# Nanobody variants against CutA

The target was the bacterial divalent-cation tolerance protein CutA.

Target sequence: MSNNTDQLVEEGVLLVLVTCPMDQSEGIASSLLESKLAVCINIIPRVKSFYRWQGKVQQDNESLMLIKCSSDNYRALEESILDMHPYELPEIITVSVSGGLSDYLNWVLHPDKNKSE

Starting nanobody, numbered sequentially along the chain: QVQLQESGGGLVQAGGSLRLSCAASGRNFGVYSFGWYRQAPGKEREFVATIDYSGNTDYADSVKGRFTISRDNAKNTVYLQMNSLKPEDTAVYYCAAGHQLLPHGFLEEGDYKYWGQGTQVTVSS

A model of the two together, with the target as the first chain:
């Protein structure tokens, strides 16, 4: 049987932040959920983006996706986003979730788990 | 990676019509923005039309009202419908594809990463 400490070290919840065009965010979100690479996704529309590109400051309106997934799924999640994202260099960054409601976090890690005895 | 192959070129009388097709092979057709460019002998390659991943379009002034760019994501194909053709439209027509570089605007010629080999259009007077 696995040691409980080993199980806690092996998995974690990631918050993945992705910006994308506003007309693309729902399609990307639906695909990630359908493929079970992510469990819950929030979309914040009309995020004002400021960035420097080729020596100039640019401004745009985009959507920000807040994607919750297990750390084990991240590589596959990133690849799927790259396949669907229209930008050559999409913003995809992660934050480790250090805590939260345990039942919610457990659901993110094991979303299809049958009720345990 | 995407590979592009143009078709539909040929010889046509002035005032006639042609439809060019650009078949894209590879995954993820829907994420690409596309453009049509043309080059006549002894001239620089010039912009004709563009369509982005969302279906927004733009045209060179010389073809507005006569040419229509469209895309069919189910068939992985971009089209250029050319009506009211003139001898000045005689050129090799190239399809180009790329990812969007900025959240706004259309790709310019130097931004496209993938190019087809071209198809000849000849408009006789």
């Amino acid at each position: 049987m696995s040691n409980n400490t080993d199980q806690l070290v092996e998995e974690g919840v990631l918050l993945v932040l992705v910006t994308c065009p506003m007309d693309q965010s729902e399609g990307i979100a639906s695909s990630l959920l359908e493929s079970k690479l992510a469990v819950c996704i929030n979309i914040i529309p009309r995020v004002k983006s400021f960035y420097r590109w080729q020596g100039k400051v640019q401004q745009d309106n985009e959507s920000l996706m807040l994607i919750k997934c297990s750390s084990d799924n991240y590589r596959a999640l990133e690849e799927s986003i790259l396949d669907m994202h229209p930008y050559e260099l999409p913003e995809i960054i992660t934050v480790s979730v250090s805590g939260g409601l345990s039942d919610y976090l457990n659901w993110v890690l094991h979303p299809d788990k049958n009720k345990s005895e | 990676q995407v590979q592009l192959q143009e078709s539909g070129g040929g010889l046509v009388q002035a005032g006639g019509s042609l439809r060019l097709s650009c078949a894209a092979s590879g995954r993820n057709f829907g994420v690409y923005s596309f453009g049509w460019y043309r080059q006549a002998p002894g001239k620089e390659r010039e912009f004709v039309a563009t369509i982005d991943y969302s279906g927004n379009t733009d045209y060179a002034d010389s073809v507005k009202g006569r040419f229509t760019i469209s895309r069919d994501n189910a068939k992985n194909t971009v089209y250029l419908q050319m009506n009211s053709l003139k001898p000045e439209d005689t050129a090799v027509y190239y399809c180009a594809a790329g990812h969007q570089l900025l959240p706004h605007g259309f790709l310019e010629e130097g931004d496209y990463k993938y190019w087809g080999q071209g198809t000849q259009v000849t408009v006789s007077s």

All structures and binding effects were computed, not measured.

## Trial 1: H99K and H104G

On this prediction, H99K with H104G would make binding far weaker than in the starting design, the first reference. In CDR3, His99 had rested on the target's Pro86–Tyr87–Glu88 loop, while His104 touched target Gln58 and hydrogen-bonded to Asp60. The variant had no reliable pose. Glycine may have cost those strand contacts and loosened CDR3, but neither swap was tested alone.

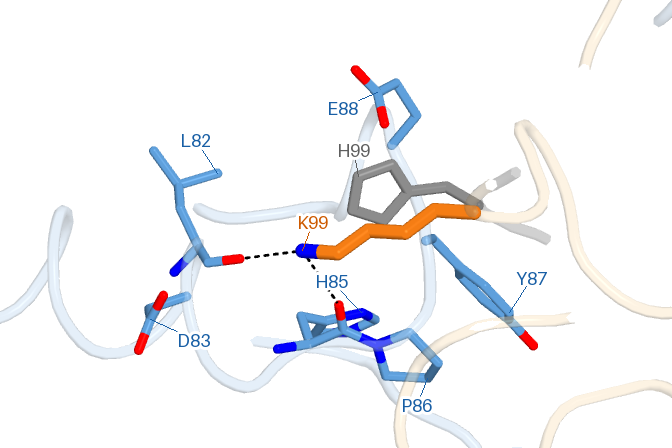
H99K near target Leu82, Asp83 and His85 to Glu88, with the old side chain gray, the new one orange and the target blue. Here and below, any dashes link polar atoms that lie close in one sampled model; some don't hold up in repeat predictions, and the text doesn't count them.

## Trial 2: V31A and S54G

The predicted call on V31A with S54G was sharply reduced binding. Val31 in CDR1 had lain against target Met84 and His85, and Ser54 in CDR2 had hydrogen-bonded to target Asp23. Both swaps trimmed contacting side chains, but without a dependable model of the complex, the cause stayed unclear.

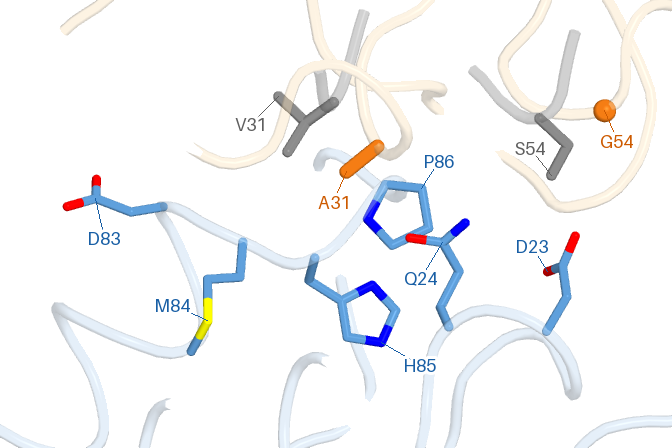
V31A and S54G with target Asp23, Gln24, Met84 and His85.

## Trial 3: L102I and P103R

The computed binding verdict on L102I with P103R was much worse. Binder Leu102 had covered target Tyr51 and Trp53, and binder Pro103 had nestled among target Tyr51, Asp60, Glu62 and Tyr87. No convincing pose emerged. Despite the nearby acids, arginine may have fitted poorly where a compact, rigid ring had sat.

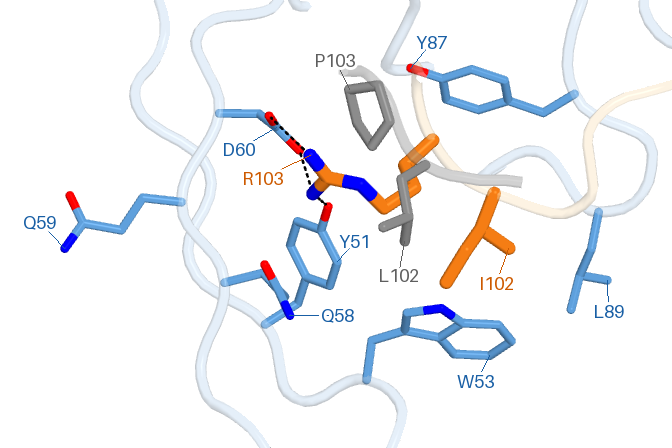
L102I and P103R with target Tyr51, Trp53, Asp60 and Tyr87.

## Trial 4: H99Y and L101I

The variant with H99Y and L101I was expected to bind far less tightly than the reference. Binder His99 had contacted target Pro86 to Glu88, and binder Leu101 had bridged target Trp53 and Glu88. The variant could not be placed reliably. Tyrosine's larger ring may have crowded the target loop, though the pairing left that unproven.

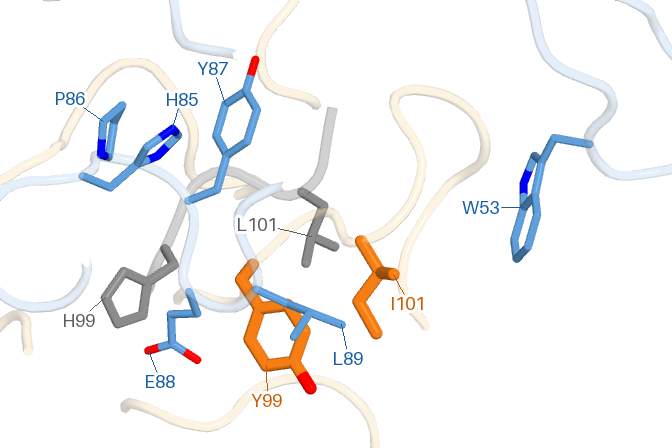
H99Y and L101I with target Trp53 and His85 to Leu89.

## Trial 5: Y53W and H99Y

With Y53W and H99Y, the complex was predicted to form much less readily. Tyr53 in CDR2 had sat against target Pro21, Gln24 and Pro86, sharing the last with binder His99. Enlarging both rings plausibly overfilled this area, but no trustworthy pose was available to show it.

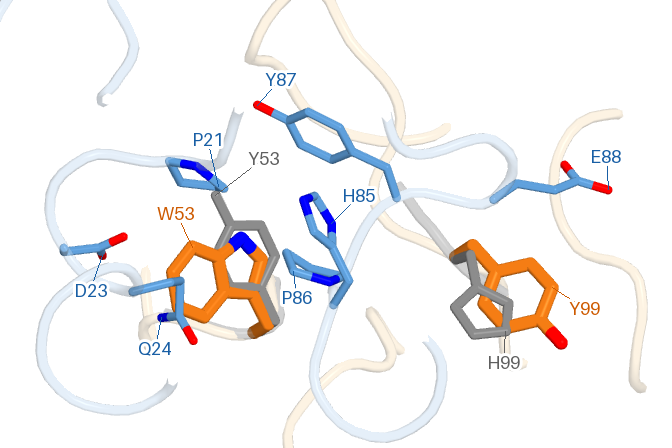
Y53W and H99Y laid onto the reference pose, near target Pro21, Gln24 and Pro86 to Glu88.

## Trial 6: R27S and L101F

As modelled, R27S with L101F made binding far weaker. Arg27 in CDR1 had only grazed target Asp83, while binder Leu101 had met target Trp53 and Glu88. The new contacts were unresolved. Either losing a positive charge near the acid or adding a rigid ring near the tryptophan could have been responsible.

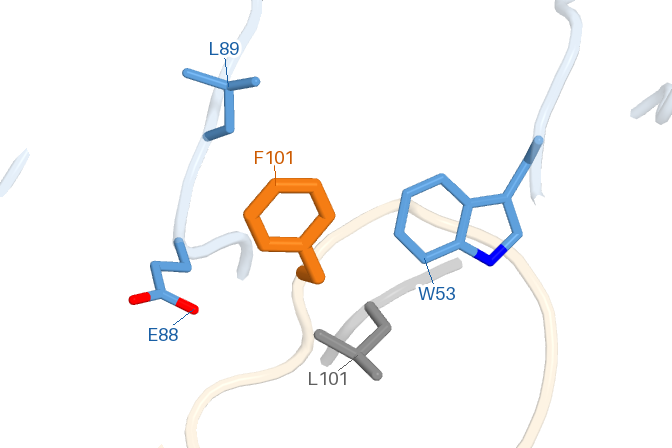
L101F with target Trp53, Glu88 and Leu89.

## Trial 7: V31A

For V31A alone, the predicted call was enhanced binding, and the variant became the reference. Binder Val31 had touched target Met84 and His85, whereas alanine kept only Met84. Lost contact did not explain the gain, though a smaller side chain may have let CDR1 settle more comfortably. The result suggested that S54G, alone or in combination, caused the setback in trial 2.

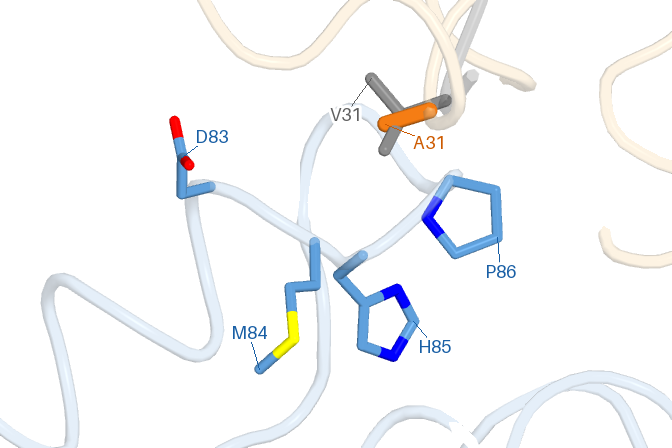
V31A with target Asp83, Met84, His85 and Pro86.

## Trial 8: S54N and L102I

The verdict on S54N with L102I was that predicted binding worsened greatly. Binder Ser54 had bonded to target Asp23, and binder Leu102 had leaned on target Tyr51 and Trp53. The variant found no settled pose. This second loss involving L102I hinted that branching close to the backbone suited that aromatic surface poorly, although S54N could also have contributed.

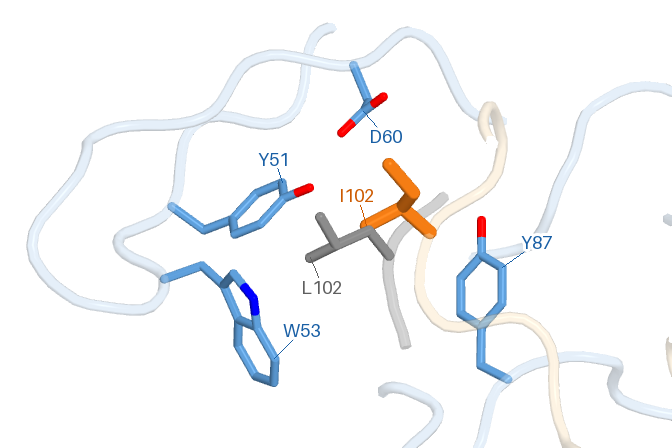
L102I laid onto the reference pose, near target Tyr51, Trp53, Asp60 and Tyr87.

## Trial 9: Y53F and Q100P

The variant carrying Y53F and Q100P was predicted to hold the target much less tightly than the reference. Phenylalanine removed the binder's hydroxyl from the ring lying on target Pro21, Gln24 and Pro86. Binder Gln100 had made backbone-to-backbone hydrogen bonds with target Pro86 and Glu88. Proline lacks an amide hydrogen and probably disrupted that pairing, though the new pose was uncertain.

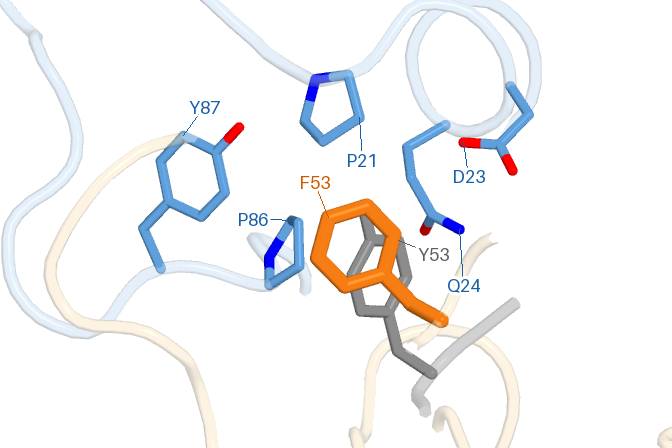
Y53F with target Pro21, Gln24 and Pro86.

## Trial 10: Y53Q and L101D

After Y53Q and L101D, the complex was expected to form far less readily. The binder lost its aromatic cover for target Pro21, Gln24 and Pro86, and gained an acid where its Leu101 had touched target Glu88. Poorer packing and charge repulsion were both plausible, with no credible pose to distinguish them.

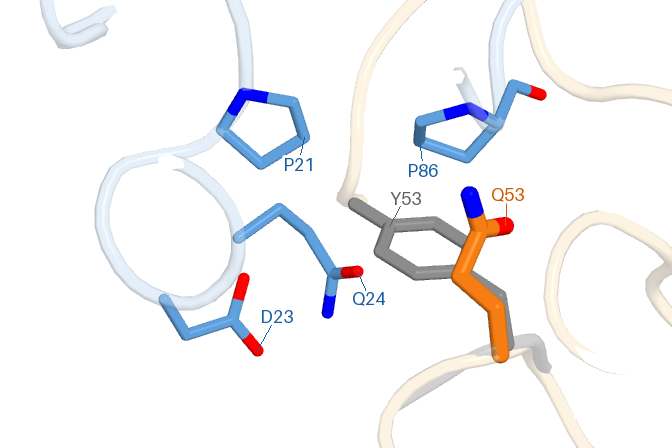
Y53Q laid onto the reference pose, near target Pro21, Asp23, Gln24 and Pro86.

## Trial 11: R27H and A31L

On this prediction, R27H with A31L would weaken binding severely. Binder Arg27 had brushed target Asp83, and binder Ala31 had rested on target Met84. The variant's placement was unreliable. Since alanine had outperformed valine, leucine may have been too large, while the mostly neutral histidine would also have offered the acid less attraction.

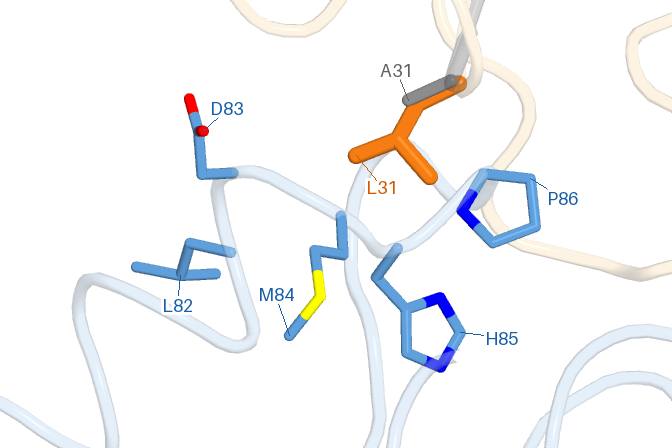
A31L laid onto the reference pose, near target Leu82 to Pro86.

## Trial 12: N56S and H99K

N56S with H99K drew a predicted call of enhanced binding, and both swaps joined V31A in the reference. Binder position 56 made no lasting target contact before or after. Binder Lys99 kept histidine's packing on target Pro86 to Glu88 and added hydrogen bonds to the backbone of target Leu82, Asp83 and His85. A flexible amine suits the exposed carbonyls at a helix end, making H99K the likelier contributor, though it was not isolated.

This cast suspicion on H104G in trial 1. Binder Ser54 also lost its hydrogen bond to target Asp23, so that bond appeared dispensable.

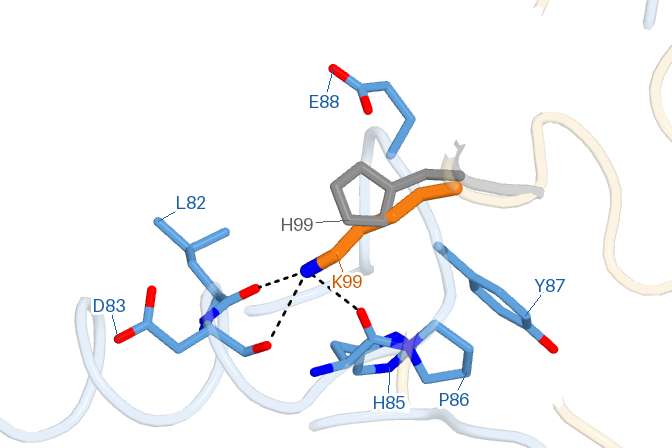
H99K with target Leu82, Asp83 and His85 to Glu88.

## Trial 13: Y53W

The modelled binding verdict on Y53W alone was far worse. Binder Tyr53 had fitted against target Pro21, Gln24 and Pro86, and tryptophan left no well-defined pose. Here the loss belonged to one swap, suggesting that the larger indole was a poor match for this patch.

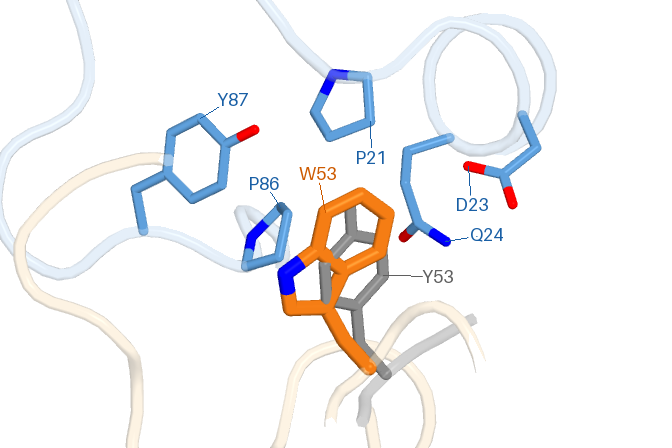
Y53W with target Pro21, Asp23, Gln24, Pro86 and Tyr87.

## Trial 14: Y53W and Q100P

The variant with Y53W and Q100P was expected to bind far less tightly than the reference. Binder Trp53 kept tyrosine's contacts and added target Tyr87. Binder Pro100 retained the backbone bond to target Glu88 but lost the one to Pro86, consistent with its missing amide hydrogen.

Contacts shifted along CDR3. Binder Leu101 traded target Glu88 for packing and a backbone bond with Leu89, and binder His104 gained a hydrogen bond to target Trp53. Binder Leu102 and Pro103 lost target Tyr51 and Asp60, respectively. The new contacts evidently did not compensate.

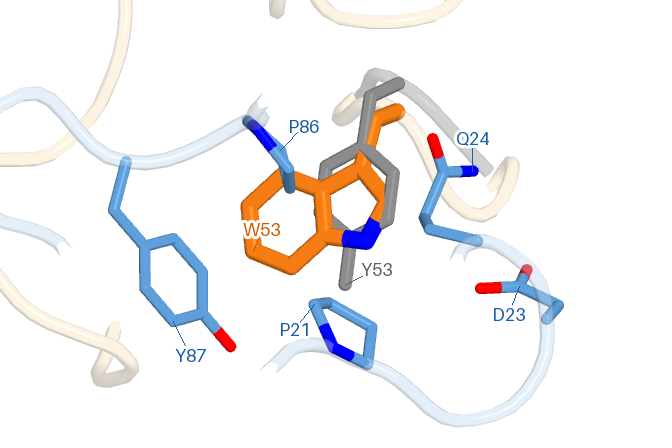
Y53W beside target Pro21, Gln24, Pro86 and Tyr87.

## Trial 15: R27K and L101I

With R27K and L101I, the complex was predicted to form more readily, and both swaps were kept. Binder Arg27 had by now formed a salt bridge with target Asp83, which lysine preserved. Binder Leu101 had touched target Glu88, whereas isoleucine lay against target Trp53. That hydrophobic pairing may have helped, but neither swap could be credited separately. The result also made H99Y the likelier liability in trial 4.

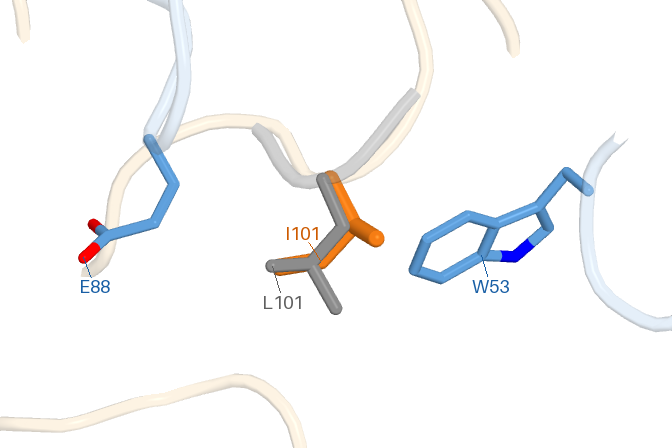
L101I with target Trp53 and Glu88.

## The best design

The best design carried R27K, V31A, N56S, H99K and L101I. Its predicted binding ranked far above that of the start, with moderate confidence in the modelled interface.

Final sequence: QVQLQESGGGLVQAGGSLRLSCAASGKNFGAYSFGWYRQAPGKEREFVATIDYSGSTDYADSVKGRFTISRDNAKNTVYLQMNSLKPEDTAVYYCAAGKQILPHGFLEEGDYKYWGQGTQVTVSS

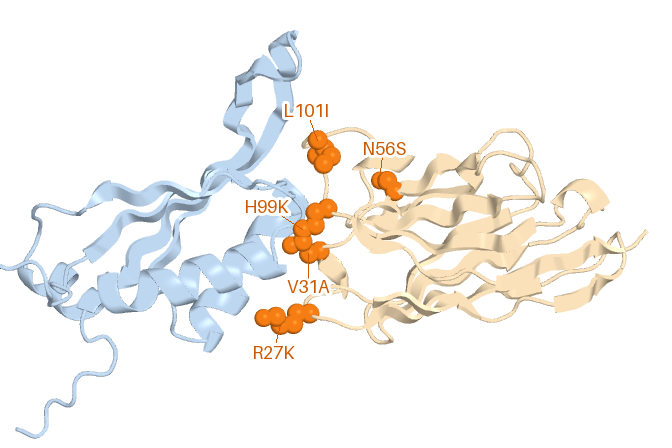
The final complex, with the target pale blue, the binder pale orange and side chains that differ from the start as orange spheres.

## What CutA wants from a binder

The predictions favored an interface carried by CDR3. Binder Lys99 reached the backbone at the end of a target helix, Gln100 paired its backbone with target Pro86 and Glu88, and binder Lys113 formed a salt bridge with that same glutamate. The binder's nonpolar Ile101, Leu102 and Pro103 together covered target Tyr51, Trp53 and Tyr87, while its His104 hydrogen-bonded to target Asp60.

In the other binder loops, the predictions favored a positive charge at 27 facing target Asp83, a small side chain at 31 against target Met84, and tyrosine at 53.

The clearest binder swap to avoid was Y53W. Proline at 100, tyrosine at 99, leucine at 31, phenylalanine or aspartate at 101, and the swaps tried at 54 and 102 to 104 also accompanied large predicted losses, but only in pairs, so those warnings remained provisional.